# Docking a small helical protein onto an exposed strand of a DUF971 domain

## The starting design and how it sat

The target was a DUF971 domain-containing protein from Myxococcia, and the binder was a minibinder of 90 residues. Structures and verdicts alike came from computation: whether a mutation raised, lowered or preserved binding was predicted, never measured, and whether any of these designs really binds is unknown.

Target sequence: MSDKQATEVRLDRDNGRVLITWDDESRLQYYLDDLRNQCPCASCQGHSPGEVEPPQVKGALLMNIAEVGNYALKFTWSDGHDTGIYTWSYLAKIGQPVIA

Starting design: SLNKHVRFRRRNGRRTYFDYEEPIRWFAREIRRAERRGERALRRQMRRLVRWFRSTDLSEDEMIELLAEAFRDNPRLFRRVVRFLRRELQ

Predicted complex (target, then binder):
């Protein structure tokens, strides 16, 4: 497992994305709709029988970002959703490179 | 293991690490819509605002300042929202 650690989290409202810089100097971007739709909580991952995928969210507005201990972030969304705990490992997995 | 804290950076450094102006403008729009639909809808949105406020690092005074700006053109609704907020926070 990489021991890469996040050093900066920025909200880029103009482009609708979160940006995370890591200690290896890599930068990952997370468009808000993608971030919301990749919420790792049980509800969003469709733990009901048949694995029905939850409806896709469009136009997600980020209402708050909070740290959870030293291991994760919690995002609060305009649809009231705030149950997803995004570990740093998970964020490193789902982020997209920034062409910088 | 991760012992480092990650900071949020903002263009408007005097607010908070997170920019709450856009969320407040969103709530203001939702509350104005809800008022047009009726008292039950309005109360529901005001409860959502209070719950959201409790999740933030804003003080009550900072929150009221943001609401005053967002409801500048509707002082009657502003006073209703602030009265509701204060009652719920007792």

In the model, the binder's two N-terminal strands lay beside the target's strand around Val9, where the backbone of binder Arg7 hydrogen-bonded with that of Val9. Binder Phe18, on strand 2, packed against the target's Leu11, Leu62, Met63, Asn64 and Ile65. In the following loop, the backbone of Asp19 bonded to target Arg13 and Tyr20 hydrogen-bonded to Asn64. On helix 1, Glu22 formed a salt bridge with Arg13, while Pro23, Trp26 and Phe27 packed on Met63. On helix 2, Arg48 and Trp52 reached the backbones of Ser78 and Met63, and the backbone of Ser55 bonded to Asn64.

## The N-terminal loop and the two helices

Engineered into the starting design, the N3M and P23R mutations were predicted to loosen binding to the target by a wide margin. Asn3, in the N-terminal loop, had only grazed the target's Asn70, whereas Pro23 had packed on Met63. The model found no convincing placement for the variant, so there were no new contacts to read. A charged arginine may have suited nonpolar Met63 poorly, but the mutations were made together and neither can be singled out. The starting design remained the best so far.

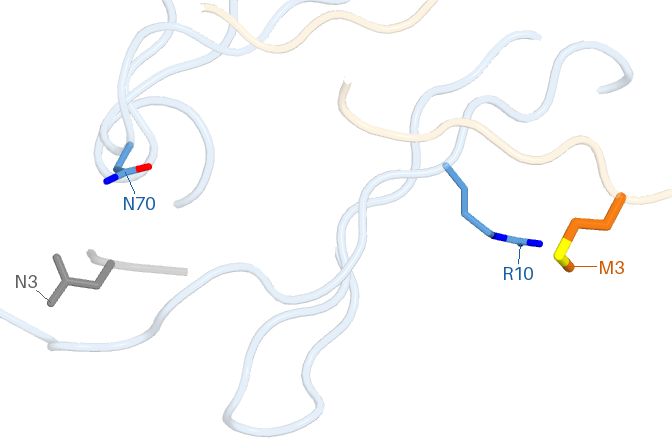
N3M laid onto the earlier design's pose, with the old side chain in gray, the new one in orange and the target's Arg10 and Asn70 in blue. Throughout, dashed lines are the polar contacts of just the one model drawn; only those that persist from model to model count as bonds in the text.

The affinity of the S55E, V81A variant for the target was predicted to increase. Position 55, on helix 2, kept its backbone hydrogen bond to target Asn64, and position 81, on helix 4, touched nothing before or after. What changed was the pose. Binder Arg9 now hydrogen-bonded to the backbone of Ile65, and Arg14 packed on Thr7 and formed a salt bridge with Glu67, while Val6 and Phe8 gave up packing on Val9 and Val6 also left Trp88. The contacts do not show which mutation caused the shift. This variant became the best design so far.

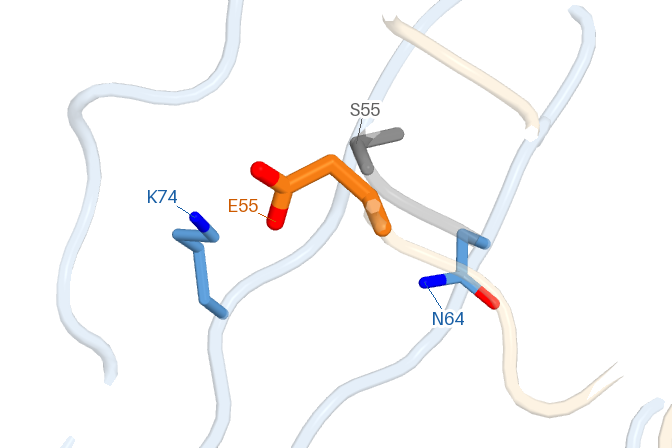
S55E on helix 2, shown with the target's Asn64 and Lys74.

Upon R48A and E55K, the complex with the target was predicted to form less readily. Arg48 had hydrogen-bonded to the backbone of target Ser78, and Ala48 touched nothing. Lys55 kept the backbone bond to Asn64 and added a salt bridge with Asp82, as expected of opposite charges. The pose shifted again: Phe8 regained Val9 and Ile65, but Arg9 lost Ile65 and Arg14 lost both Thr7 and Glu67. The new salt bridge apparently did not repay these losses. The best design so far kept Arg48 and Glu55.

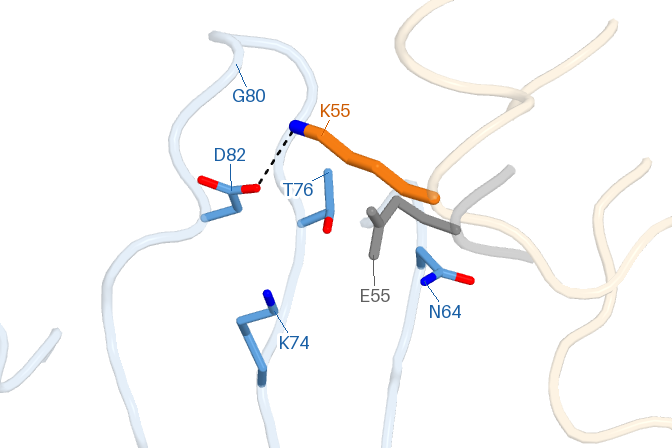
E55K on helix 2, shown with the target's Asn64, Lys74, Thr76, Gly80 and Asp82.

## Strand 2 and the loop that follows it

F18A and E55M, applied to this binder, were predicted to yield a much looser binder of the target. Phe18 had packed on five target residues, Leu11, Leu62, Met63, Asn64 and Ile65; Glu55 had contributed its backbone bond to Asn64. No convincing pose emerged for the variant. Alanine is probably too small to fill the space phenylalanine had occupied, though E55M may have played a part. The best design so far was unchanged.

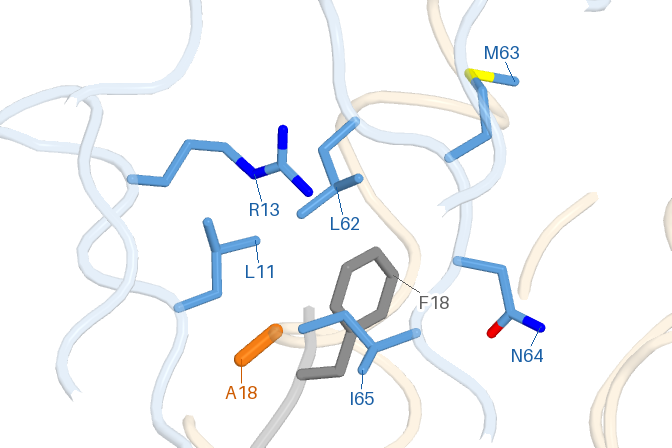
F18A laid onto the earlier design's pose, with the target's Leu11, Arg13, Leu62, Met63, Asn64 and Ile65.

With R9H and D19Y, this binder was predicted to grip the target far worse. Arg9, on strand 1, had hydrogen-bonded to the backbone of target Ile65. Asp19, in the loop, had held target Arg13 through both a backbone hydrogen bond and a salt bridge. The variant could not be placed with confidence. Tyrosine carries no negative charge to pair with Arg13, a likely handicap, but the effect of R9H cannot be separated from it. The variant was set aside.

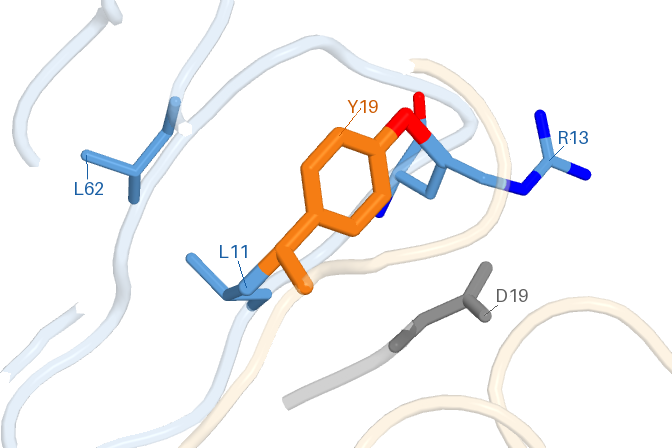
D19Y in the loop after strand 2, shown with the target's Leu11, Arg13 and Leu62.

Two strand 2 mutations, R14L and F18M, were predicted to strengthen binding to the target. Arg14 had packed on Ala6, Thr7 and Trp88 and paired with Glu67. Leu14 gave up that salt bridge but packed on Ala6, Thr7, Glu8, Val9, Glu67 and Trp88. Met18 kept all five of phenylalanine's contacts, and Thr16 lost its packing on Val9. An uncharged, nonpolar side chain probably suits the surface around Ala6, Val9 and Trp88, though F18M may have helped. With both mutations, this became the best design so far.

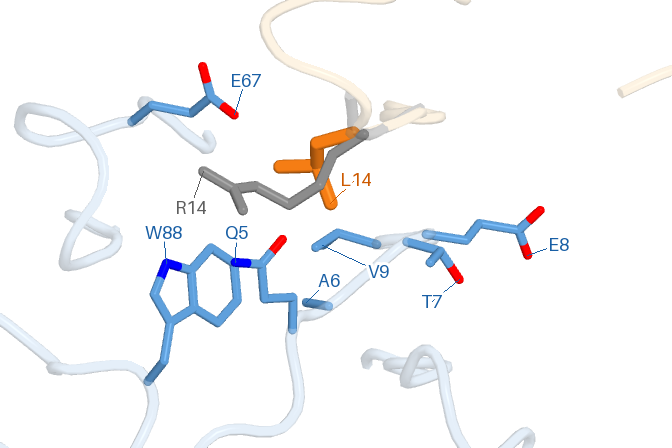
R14L on strand 2, shown with the target's Gln5, Ala6, Thr7, Glu8, Val9, Glu67 and Trp88.

Engineered into the best design so far, the M18R and R48I mutations were predicted to loosen binding to the target severely. Met18 had packed on Leu11, Leu62, Met63, Asn64 and Ile65, while Arg48 by now only brushed Ser78. The model gave no trustworthy pose. Placing a charge among mostly nonpolar neighbors is a plausible cause, with R48I a lesser suspect given how little Arg48 had touched. Met18 and Arg48 stayed.

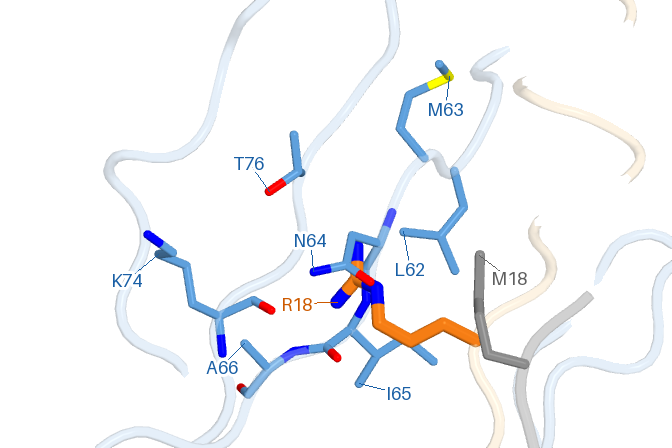
M18R laid onto the earlier design's pose, with the target's Leu62, Met63, Asn64, Ile65, Ala66, Lys74 and Thr76.

## The outer end of strand 2, and the helices again

The affinity of the L14I, R25G variant for the target was predicted to decrease. Ile14 still packed on Ala6, Glu8 and Trp88 but lost Thr7, Val9 and Glu67. Nearby, Asn12 gained hydrogen bonds to Glu67 and to the backbone of Gly69, and Thr16 packed on Val9. Residue 25, on helix 1, had no target contact either way. The contacts, with losses and gains together, do not settle the cause; glycine can also make a helix more flexible. The best design so far kept Leu14 and Arg25.

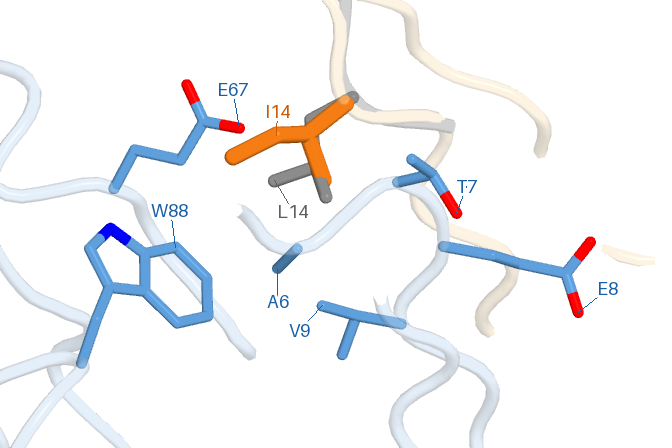
L14I on strand 2, shown with the target's Ala6, Thr7, Glu8, Val9, Glu67 and Trp88.

Upon L14V and F27M, the complex with the target was predicted to form about as readily as before. Val14 held Ala6, Glu8 and Trp88 but not Thr7, Val9 or Glu67, and Met27 only skimmed Met63, on which Phe27 had packed. In exchange, Asn12 hydrogen-bonded to the backbone of Gly69 and packed on Asn70, and Thr16 packed on Val9. These gains may have offset the losses. The variant did not replace the best design so far.

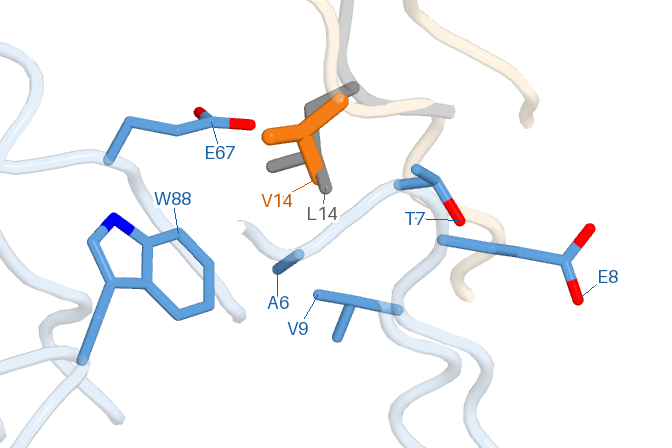
L14V on strand 2, shown with the target's Ala6, Thr7, Glu8, Val9, Glu67 and Trp88.

S1T and R15Y, applied to this binder, were predicted to yield a looser binder of the target. Residue 1 touched nothing before or after. Arg15 had made backbone-to-backbone hydrogen bonds with Thr7 and Val9 and a salt bridge with Glu8; Tyr15 kept the first and lost the second. Tyrosine's bulk may also have been unwelcome, though the contacts do not show this. Arg15 was retained.

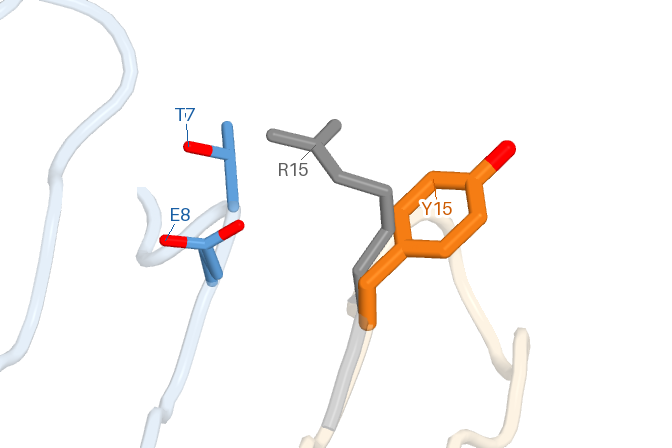
R15Y on strand 2, shown with the target's Thr7 and Glu8.

With P23R and W52L, this binder was predicted to grip the target far worse. Both residues had met Met63: Pro23 by packing, Trp52 by packing and by a side-chain hydrogen bond to its backbone. No reliable pose was found. Leucine cannot make that hydrogen bond, and arginine brings a charge to a nonpolar neighbor, so either mutation could be responsible. The best design so far stood.

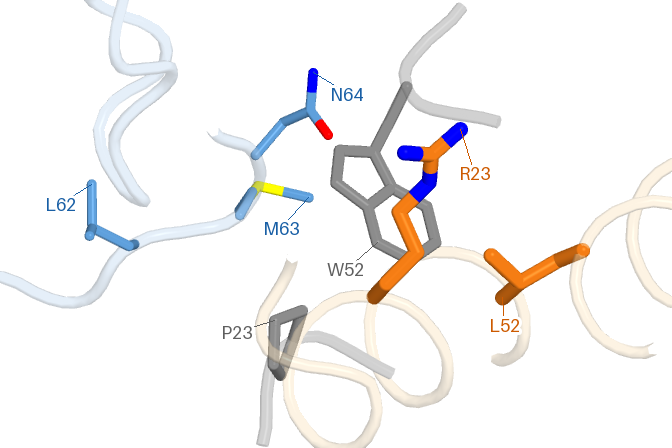
P23R and W52L on helices 1 and 2, shown with the target's Leu62, Met63 and Asn64.

On strand 2 and helix 2, L14K and E55Q were predicted to weaken binding to the target. Lys14 lost all of leucine's packing. Gln55 kept the backbone bond to Asn64 and the hydrogen bond to Thr76, and gained one to Asp82, whose like charge had sat close to Glu55. The pose shifted: Pro23 packed on Arg13, but Arg9 lost Ile65 and Arg15 lost its backbone pairing with Thr7 and Val9. Lysine's charge probably fits poorly in leucine's place, though E55Q came with it. Leu14 and Glu55 stayed.

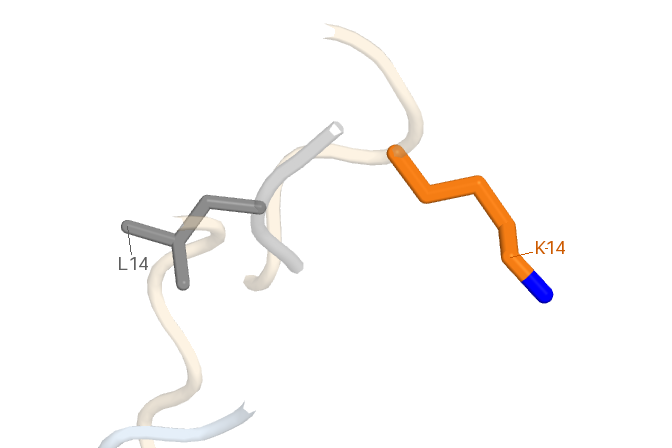
L14K with the old binder laid onto the new pose, where no target residue is close enough to be drawn.

Engineered into the best design so far, the R15D and R48L mutations were predicted to leave binding to the target about the same. Asp15 exchanged the salt bridge with Glu8 for mere packing against it, yet kept both backbone bonds, to Thr7 and Val9. Leu48 lost only a glancing touch on Ser78. At position 15 the backbone pairing may matter more than the side chain's charge. The best design so far was not replaced.

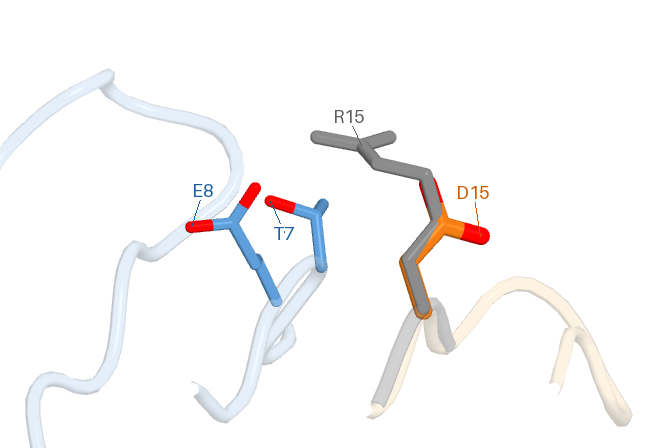
R15D on strand 2, shown with the target's Thr7 and Glu8.

The affinity of the L14V, T16V variant for the target was predicted to be maintained, near enough. Val14 kept only Ala6 and Trp88. Val16 packed on Val9 and Ile65, where Thr16 had scarcely met Val9. Nonpolar packing gained at 16 may have balanced what was lost at 14. Leu14 and Thr16 were kept.

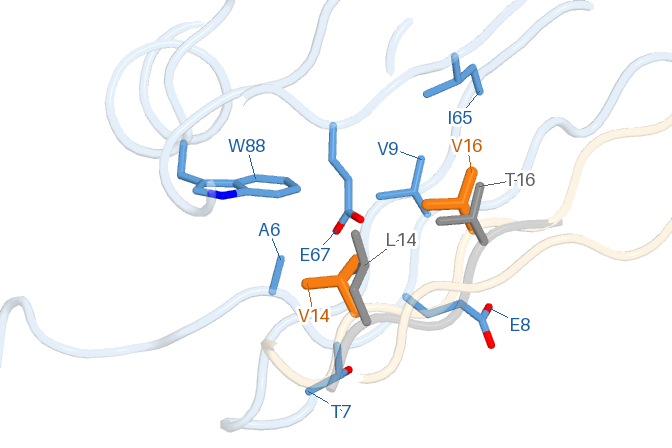
L14V and T16V on strand 2, shown with the target's Ala6, Thr7, Glu8, Val9, Ile65, Glu67 and Trp88.

Upon L14V and R15S, the complex with the target was predicted to form about as readily. Val14 again held Ala6, Glu8 and Trp88. Ser15 lost the salt bridge with Glu8 but kept the backbone pairing, and Asn12 gained a hydrogen bond to the backbone of Gly69 and packing on Asn70. The preserved pairing and new Asn12 contacts may explain the balance. The best design so far carried on unchanged.

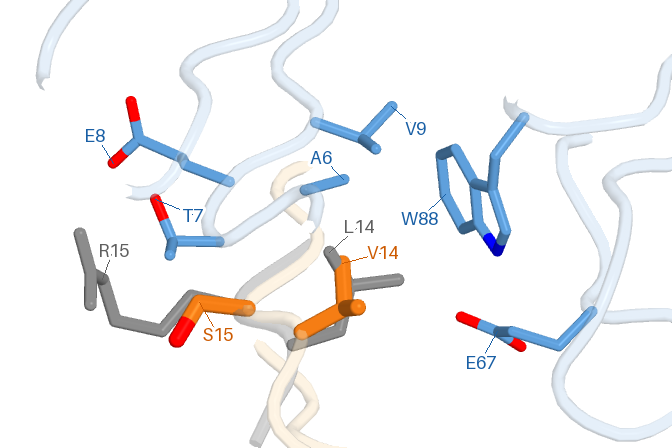
L14V and R15S on strand 2, shown with the target's Ala6, Thr7, Glu8, Val9, Glu67 and Trp88.

## The loop at Tyr20 and the face of strand 1

N3E and Y20W, applied to this binder, were predicted to yield a looser binder of the target. Residue 3 had no steady contact in either form. Tyr20 had hydrogen-bonded to target Asn64; Trp20 merely grazed Met63 and Asn64. The lost hydrogen bond is the likeliest reason, since the larger aromatic ring brought no firm packing in return. Tyr20 was kept.

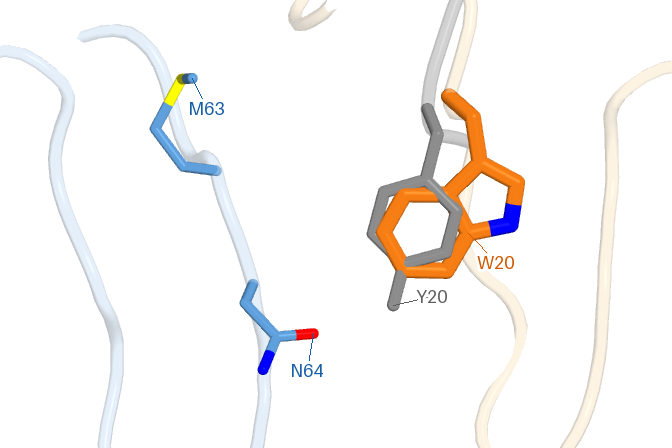
Y20W in the loop after strand 2, shown with the target's Met63 and Asn64.

With R9N and E30R, this binder was predicted to grip the target better. Arg9 had hydrogen-bonded to the backbone of Ile65; Asn9 instead hydrogen-bonded to Glu67 and packed on it. Arg7 took over the bond to the backbone of Ile65, Asn12 also reached Glu67, and Thr16 packed on Val9. Met18 lost Leu62. Residue 30, on helix 1, touched nothing in either form. The added polar contacts around Glu67 probably helped, although E30R cannot be ruled out. The variant became the best design so far.

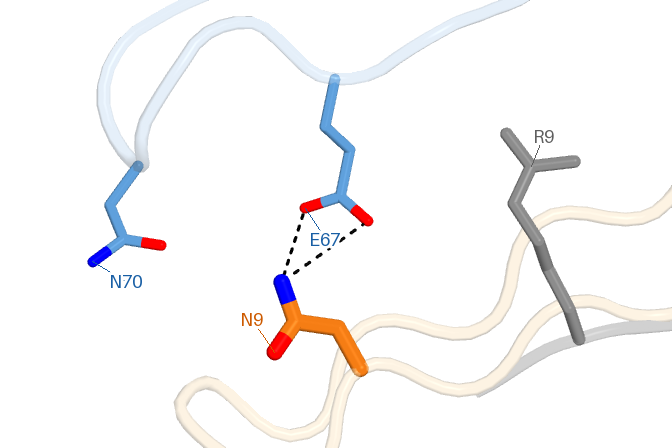
R9N with the old binder laid onto the new pose, shown with the target's Glu67 and Asn70.

## The final complex

That R9N, E30R variant was the overall best, and its predicted binding was far stronger than the starting design's. It carried S55E, V81A, R14L, F18M, R9N and E30R.

Final design: SLNKHVRFNRRNGLRTYMDYEEPIRWFARRIRRAERRGERALRRQMRRLVRWFRETDLSEDEMIELLAEAFRDNPRLFRRAVRFLRRELQ

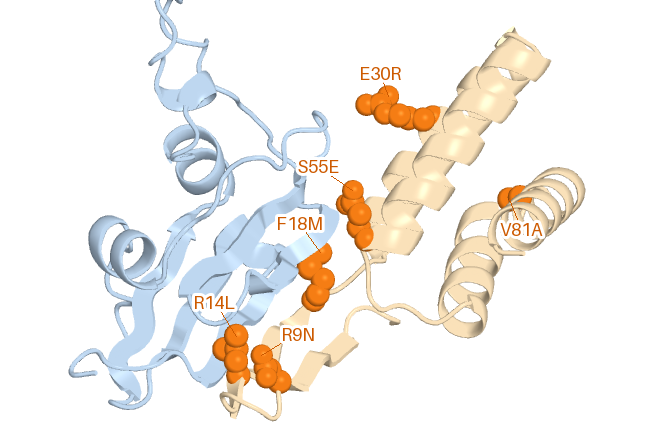
The whole final complex, with the target in pale blue, the binder in pale orange and the side chains that differ from the start as orange spheres.

## What this target wants from a binder

The predictions favor a strand laid along the target's Thr7 to Leu11, held by backbone pairing from binder residues 15 and 17. At position 15 the side chain seemed secondary: aspartate and serine were tolerated in place of arginine, while tyrosine appeared in a weaker variant.

Position 14 favors a nonpolar side chain against Ala6, Val9 and Trp88. Leucine packed most widely and valine held level in three variants; isoleucine and lysine fared worse, each alongside another mutation. Position 18 favors a large nonpolar residue, phenylalanine or methionine, facing Leu11, Met63 and Ile65. Alanine and arginine there both belonged to variants with large predicted losses.

Around Met63, the predictions favor keeping Pro23 and Trp52; changes there came only in heavily weakened combinations. Asp19 offers a negative charge to Arg13, and Tyr20 a hydrogen bond to Asn64 that tryptophan did not replace. Near Glu67, polar or positive partners such as Asn9, Asn12 and Arg7 look well suited.

Position 55 is less certain. Glutamate arrived with an improvement despite sitting near Asp82, and lysine, methionine and glutamine all appeared in weaker variants, but never alone. Above all, the predictions advise against putting charge into the nonpolar contacts at positions 14, 18 and 23, or shrinking the side chain at 18.